Side-chain changes in a minibinder against a Clostridium aminotransferase

The target is a putative N-acetyl-LL-diaminopimelate aminotransferase from Clostridium sp., possibly just one domain of it. The site is a mostly helical surface where charged side chains surround some exposed hydrophobic ones.

Target sequence: MHQYNVSCAPSIGQYGALAGLKDSLYHCKLIKEQFEIRKEYVYQRLKRMGLTVELPKGAFYIFPSINKFNLSSEEFCEKLLESKKVAIVPGSAFGVGGEGYIRISYCYSMESLKIALDGLEEFIKELSKR

Starting binder, 76 residues: MTEDEVLDEVERLLSQPTPDLARIRRYLRFAIRKLRRDGNDTGRLEPLYEIIDAAASSNPDDEVISRLRAVVARLQ

Structure prediction before any mutation:
Amino acid sequence: MHQYNVSCAPSIGQYGALAGLKDSLYHCKLIKEQFEIRKEYVYQRLKRMGLTVELPKGAFYIFPSINKFNLSSEEFCEKLLESKKVAIVPGSAFGVGGEGYIRISYCYSMESLKIALDGLEEFIKELSKR
Amino acid sequence: MTEDEVLDEVERLLSQPTPDLARIRRYLRFAIRKLRRDGNDTGRLEPLYEIIDAAASSNPDDEVISRLRAVVARLQ
Repeated sequence: MHQYNVSCAPSIGQYGALAGLKDSLYHCKLIKEQFEIRKEYVYQRLKRMGLTVELPKGAFYIFPSINKFNLSSEEFCEKLLESKKVAIVPGSAFGVGGEGYIRISYCYSMESLKIALDGLEEFIKELSKR
Repeated sequence: MTEDEVLDEVERLLSQPTPDLARIRRYLRFAIRKLRRDGNDTGRLEPLYEIIDAAASSNPDDEVISRLRAVVARLQ
């Protein structure tokens, strides 16, 4: 089973009328907190793998460097997909300055993130064996 | 035992001068198992366990500990 093309959809919160404006604000805050927790998890996992990574100020994405493996971001992501069935977007897809990075979305369940990160970690260990 | 009580205890343990993440990980695993057995919600504790486990498997510095305290605060 391939773990790619998992779409990130903002939570469709409980609909409220105009009288529910306060509830909409609370729901937005709750969704934001869920993404902050997932972001922290991904960050700590990437640090455990030894990757250079900055904690993102924006939502949804984190960009670890893969420069140390001497593969282009496209080669890295292609080999990762073939080897571990983990679909990650190469940073080159986002402009000139994106080469040397990969983009990881954390808009998935903790379970899905754990599976994908386990695959990435195994792949990185294989690359580091020489 | 409730999720809130477990979060309070983890916060207390993280506030010690030299937090023992491996011990906190063991406590969380125990607490999650007990809450599940009793039919109680563990939805906030399960992601916390994964974060603590990831952090405990490295050599965490003061920045990591500070970030873990922030995670617990967000879950409360």

The binder lays its helix 3 along the target's Y41, Q44, R45, R48, M110 and K114, and its helix 4 along E33, E36, I37, E40, Y43 and the loop residue L55. All structures and binding effects here are computed, so experiments might show otherwise. Each candidate is built on the best design so far, the baseline, and compared with it.

1. R67K changes a helix 4 arginine that forms a salt bridge with the target's E40 and lies against its Y43 and L55. Of the two, baseline and variant, the better predicted binder is the baseline. The variant cannot be placed reliably on the target. Lysine keeps the charge, so the reach or the flat guanidinium group of arginine probably matters too.

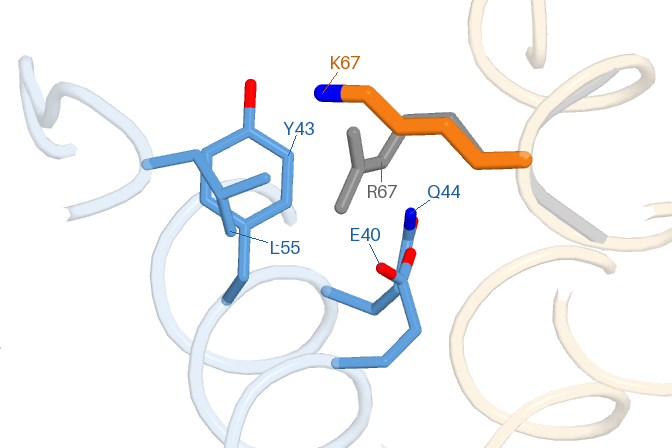
R67K is laid onto the baseline pose, with the old side chain gray, the new one orange and target residues E40, Y43, Q44 and L55 blue. Dashes in these pictures mark polar contacts in a single prediction; the text counts only contacts that most of the models share.

2. E50Q/A55V/R67L changes that arginine and two helix 3 residues: E50, which rests against the target's Y41 and K114, and A55, which grazes its Q44. The combination seems to diminish predicted affinity, and no dependable complex emerges. Leucine cannot form the E40 salt bridge and glutamine removes a negative charge beside K114, but the cost cannot be assigned to any one change.

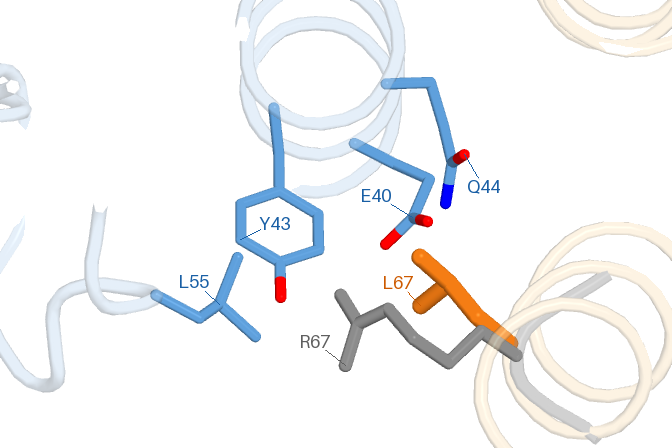
R67L is overlaid on the baseline pose beside target residues E40, Y43, Q44 and L55.

3. R69K changes a helix 4 residue with no persistent target contact. In this variant, interaction with the target is predicted to be favoured, and it becomes the baseline. The lysine makes no lasting contact either, and the binder's R67 loses touch with the target's Y43. The contacts do not explain the gain.

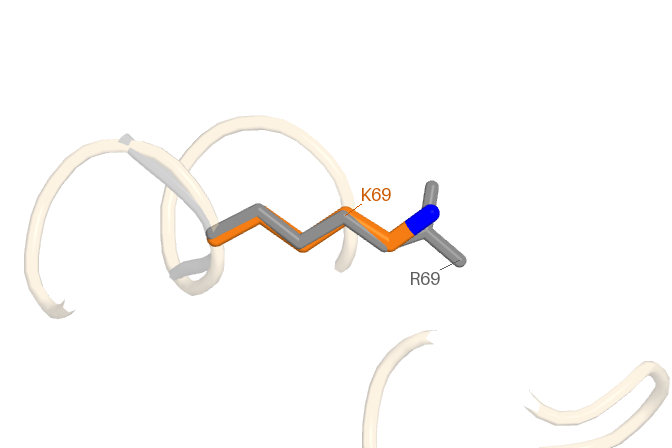
R69K is shown with no target residue near enough to draw.

4. S58N changes a helix 3 serine that has no regular partner on the target. The result is a large predicted loss of affinity, with no trustworthy placement of the binder. The bulkier amide may be hard to accommodate in this particular design, though there are no contacts to confirm that.

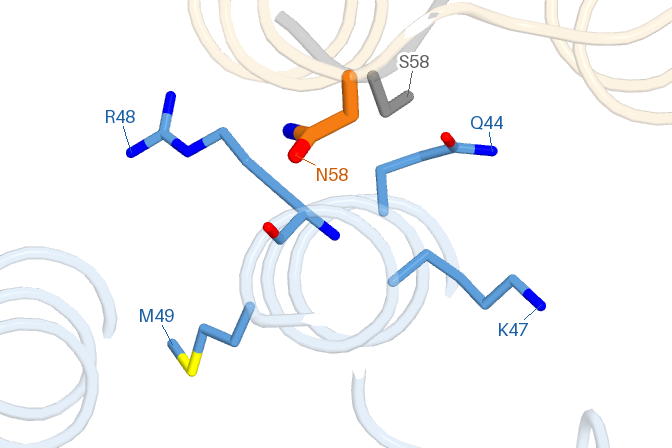
S58N is superimposed on the baseline pose near target residues Q44, K47, R48 and M49.

5. P47T replaces a helix 3 proline that touches the target's I37 and M110. Between baseline and variant, the variant is expected to bind better, and T47 is carried forward. Threonine keeps only the M110 contact, while the binder's A55 settles against the target's Q44. Elsewhere, the binder's E50 leaves M110, its I51 leaves E40, and its R74 loses a salt bridge to E36. Removing the proline ring may let the helix seat a little differently.

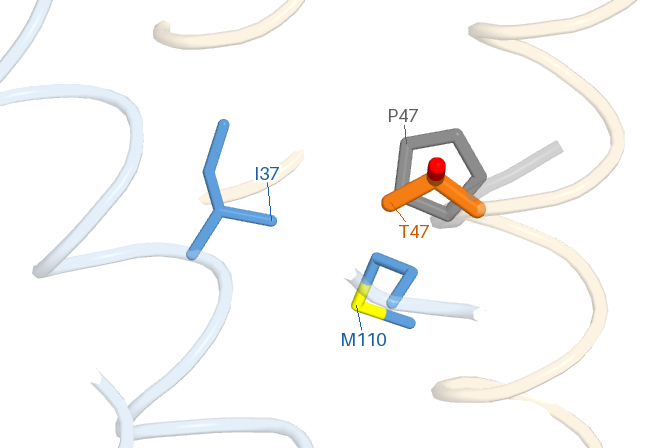
P47T is shown with target residues I37 and M110.

6. E50D/I51V/D53N changes three helix 3 residues: E50 lies against the target's Y41 and K114, I51 also meets Y41, and D53 forms a salt bridge with its R48. Together the changes seem to diminish predicted affinity sharply, leaving the binding mode uncertain. Shortening two side chains probably loosens the fit around the tyrosine, and asparagine offers R48 no charge, but these effects are not separated.

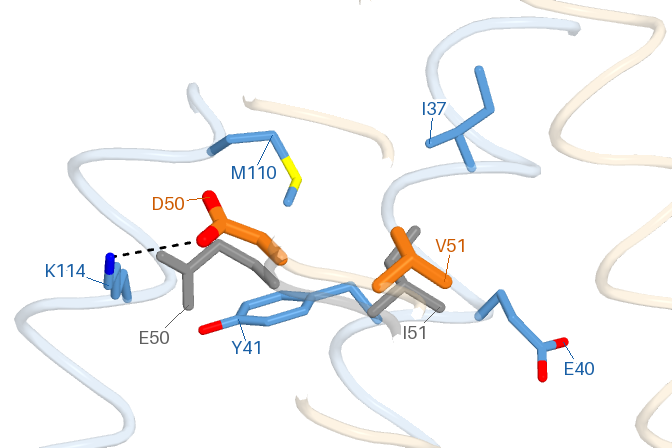
E50D and I51V are shown among target residues I37, E40, Y41, M110 and K114.

7. E50I/D53Q/L75Y again alters E50, beside the target's Y41 and K114, and D53, paired with its R48, along with L75 of helix 4, which touches its I37. Interaction is predicted to be strongly disfavoured, and no convincing complex forms. The loss of two acids facing basic residues could be responsible, as could a bulky ring next to I37.

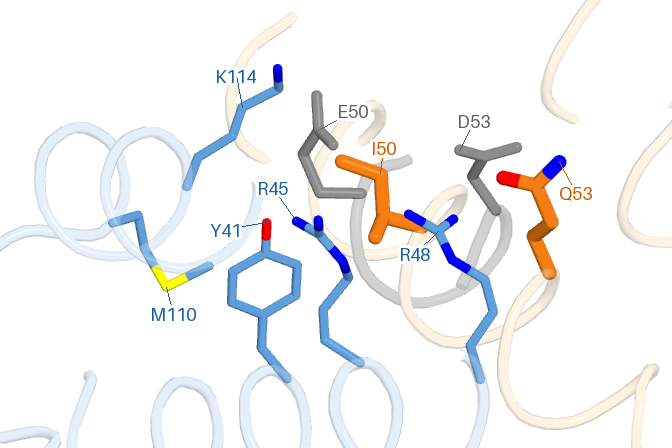
E50I and D53Q are shown with target residues Y41, R45, R48, M110 and K114.

8. I51L/R74M changes the isoleucine against the target's Y41 and a helix 4 arginine that lies across its E36 and I37 to form a salt bridge with E33. This candidate gives a large loss in computed affinity and has no well-defined position on the target. Methionine cannot pair with E33, and leucine presents a different shape to Y41; either may contribute.

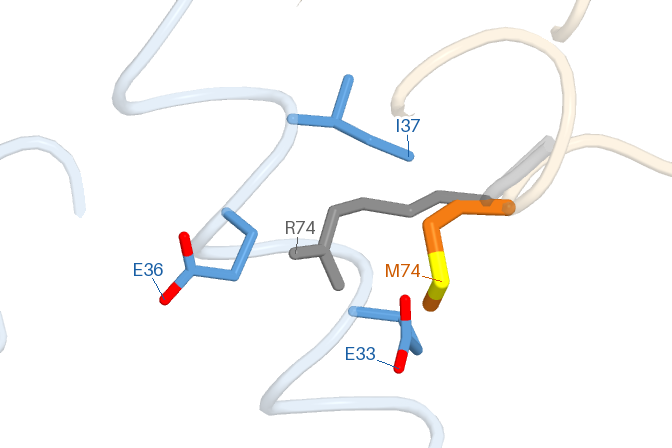
R74M is laid onto the baseline pose by target residues E33, E36 and I37.

9. R67H replaces the arginine that pairs with the target's E40 and touches its L55. Of the two designs, the baseline is by far the better predicted binder. The variant's placement is unresolved. Histidine is shorter and mostly uncharged at neutral pH, so it is probably a poor partner for E40.

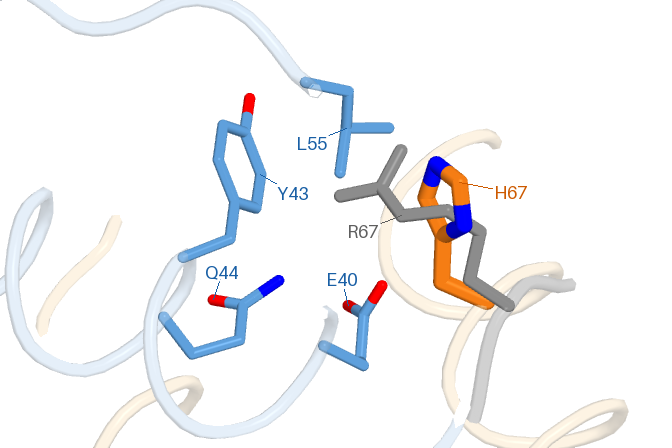
R67H is shown with target residues E40, Y43, Q44 and L55.

10. R74L changes only the arginine that bridges to the target's E33 and rests on its E36 and I37. It appears to diminish modelled affinity greatly, and the binder finds no reliable orientation. Leucine could suit I37, but this baseline may depend on the salt bridge to hold helix 4 in register.

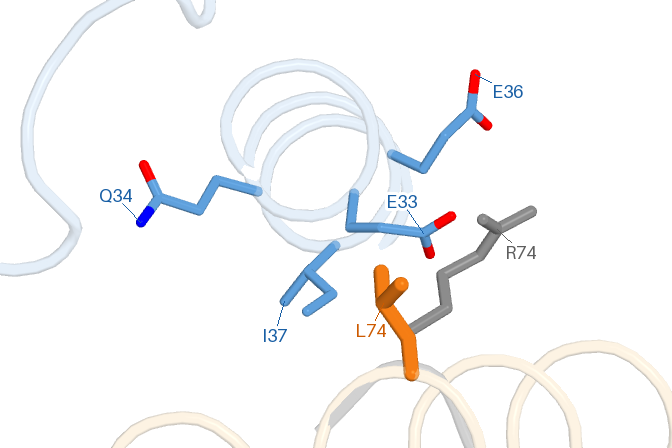
R74L is overlaid on the baseline pose with target residues E33, Q34, E36 and I37.

11. S58N/V64E changes the helix 3 serine, still without a steady partner, and a helix 4 valine that only brushes the target's Q44. Interaction is predicted to be favoured, and both changes enter the baseline. N58 hydrogen-bonds to the backbone of the target's Q44 and R48 and to the Q44 side chain, and nestles against K47 and R48. E64 forms a salt bridge with K47, and the binder's V71 gains contact with I37. Since S58N alone fares badly in candidate 4, the new salt bridge, or the T47 acquired since, may position the amide to make those bonds.

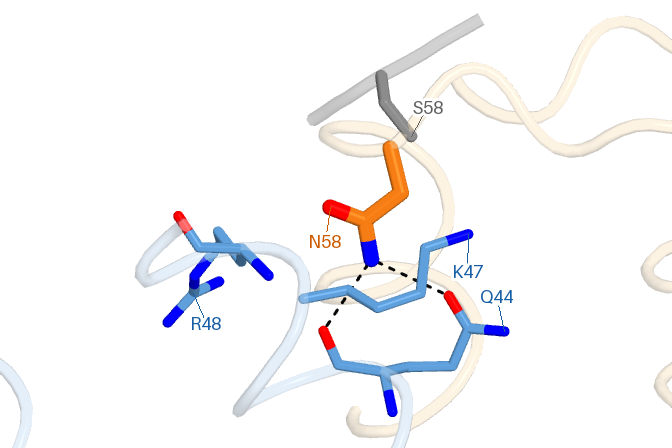
S58N is shown with target residues Q44, K47 and R48.

12. A55V/E64D/R74L changes the alanine against the target's Q44, the glutamate paired with its K47, and the arginine spanning its E33, E36 and I37. The outcome is a large predicted affinity loss. V55 still meets Q44, and L74 touches E33 and I37 without a salt bridge. D64 keeps the K47 bridge and hydrogen-bonds to Q44, but sits close to the target's E40, while the binder's R67 comes near K47. These like-charge approaches plausibly contribute, although the three changes are not separated.

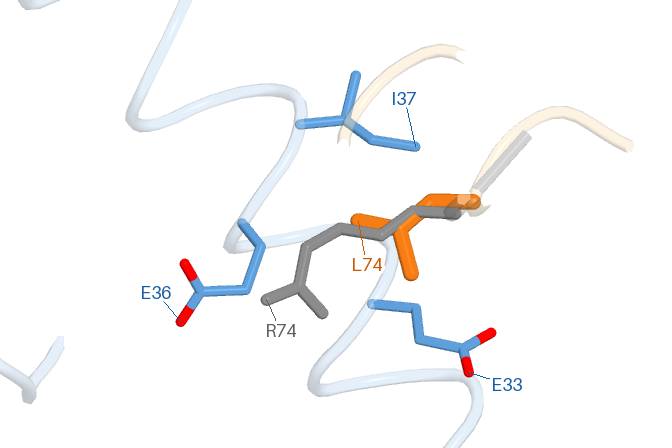
R74L is shown beside target residues E33, E36 and I37.

13. R67Y puts an aromatic ring in place of the arginine that meets the target's E40 and L55. Of baseline and variant, the baseline is expected to bind much better. No credible complex is obtained. Tyrosine is large and flat but uncharged, which suggests that bulk cannot substitute for the pairing of arginine with E40.

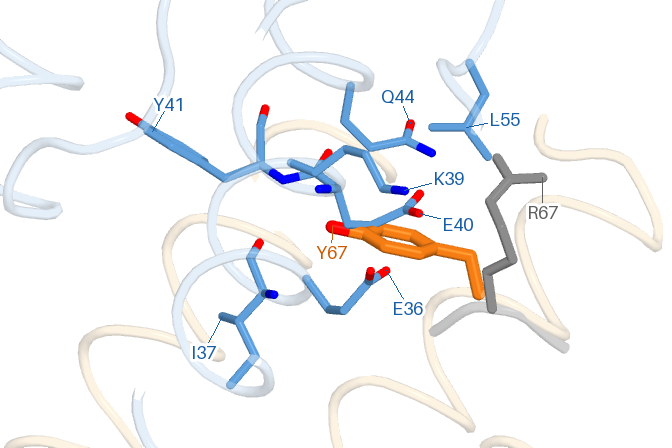
R67Y is superimposed on the baseline pose among target residues including E40, Y41, Q44 and L55.

14. D38A/L45V/R74L changes D38 in helix 2 and L45 in helix 3, neither in steady contact with the target, and the arginine that bridges to its E33 and lies over E36 and I37. The set seems to enhance predicted affinity and becomes the baseline. A38 and V45 make no lasting target contact, while L74 touches E33 and I37, just as in candidate 12, so its contacts do not explain the gain. Perhaps N58 and E64 now anchor the binder enough to make the E33 bridge dispensable, or the other two changes adjust the binder's own fold.

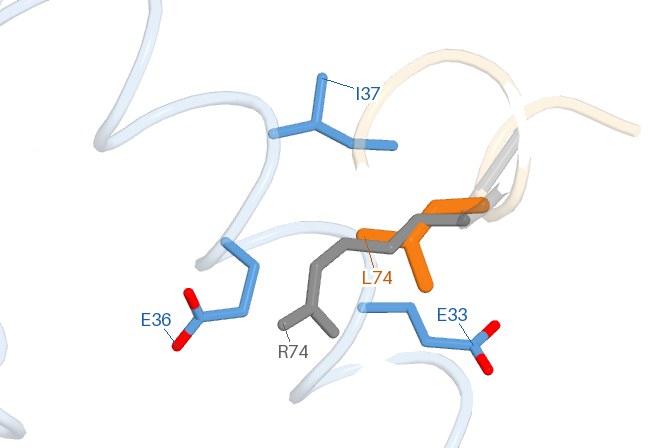
R74L is shown with target residues E33, E36 and I37.

15. E50R/A55L/E64M changes the glutamate against the target's Y41, M110 and K114, the alanine against its Q44, and the glutamate paired with its K47. Interaction is computed to be strongly disfavoured, with no settled binding mode. A positive charge near K114, extra bulk at Q44 and the removal of K47's acidic partner are all possible causes.

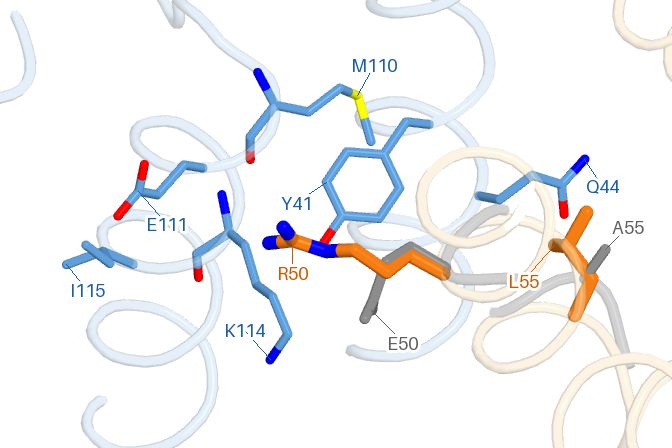
E50R and A55L are laid onto the baseline pose near target residues including Y41, Q44, M110 and K114.

16. D53E/R67E changes the aspartate paired with the target's R48 and the arginine that pairs with its E40 and touches L55. This gives a large predicted loss of affinity, and the binder cannot be positioned with confidence. Glutamate at 67 would face another acid, so repulsion is a likely reason, though the longer side chain at 53 may also matter.

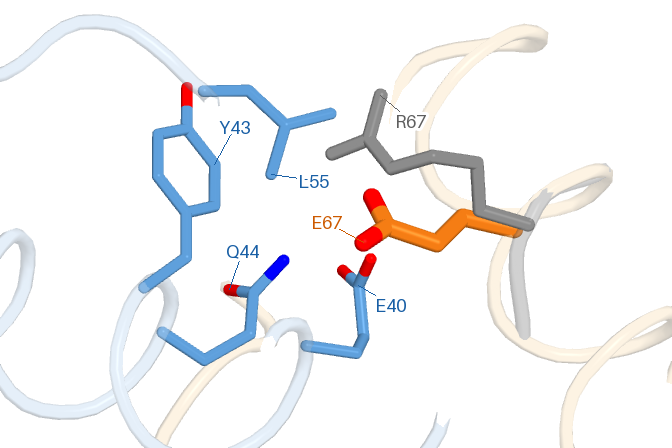
R67E is overlaid on the baseline pose beside target residues E40, Y43, Q44 and L55.

The best design overall is candidate 14, which carries D38A/L45V/P47T/S58N/V64E/R69K/R74L. It is predicted to bind far better than the start, and its interface is modelled with confidence.

Final sequence: MTEDEVLDEVERLLSQPTPDLARIRRYLRFAIRKLRRAGNDTGRVETLYEIIDAAASNNPDDEEISRLKAVVALLQ

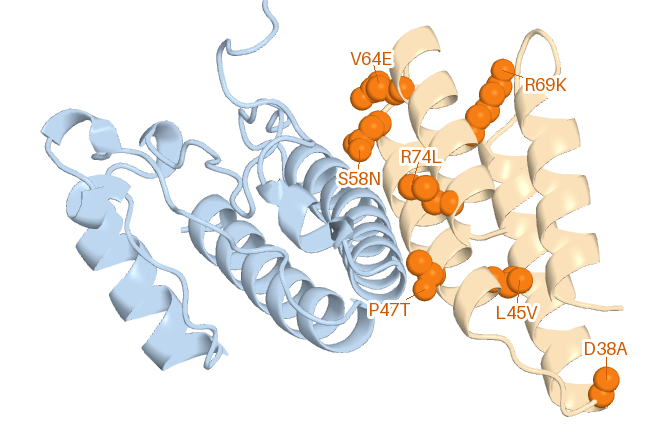
The whole final complex is shown with the target pale blue, the binder pale orange and the side chains that differ from the start as orange spheres.

The predictions favour a binder that matches this target's charges around a modest hydrophobic patch. The clearest preference is arginine at binder position 67, facing the target's E40; lysine, histidine and tyrosine each fall short as single changes. The favoured design also has aspartate at 53 for the target's R48, glutamate at 64 for its K47, and glutamate at 50 beside its Y41 and K114, although these are tested only in combinations. Asparagine at 58 adds hydrogen bonds to the target's backbone, but is favoured only in designs that also carry T47 and E64.

For packing, the predictions favour isoleucine at binder position 51 against the target's Y41, alanines at 54 and 55 against its Q44, threonine at 47 by its M110, and aliphatic residues at 71 and 75 over its I37. Position 74 depends on context: arginine serves by pairing with the target's E33, and leucine comes out ahead only alongside A38 and V45 with N58 and E64 in place. The things to avoid are replacing R67, bringing like charges together near the target's E40 and K47, and combinations that shorten, neutralize or reverse the binder's acids at the interface.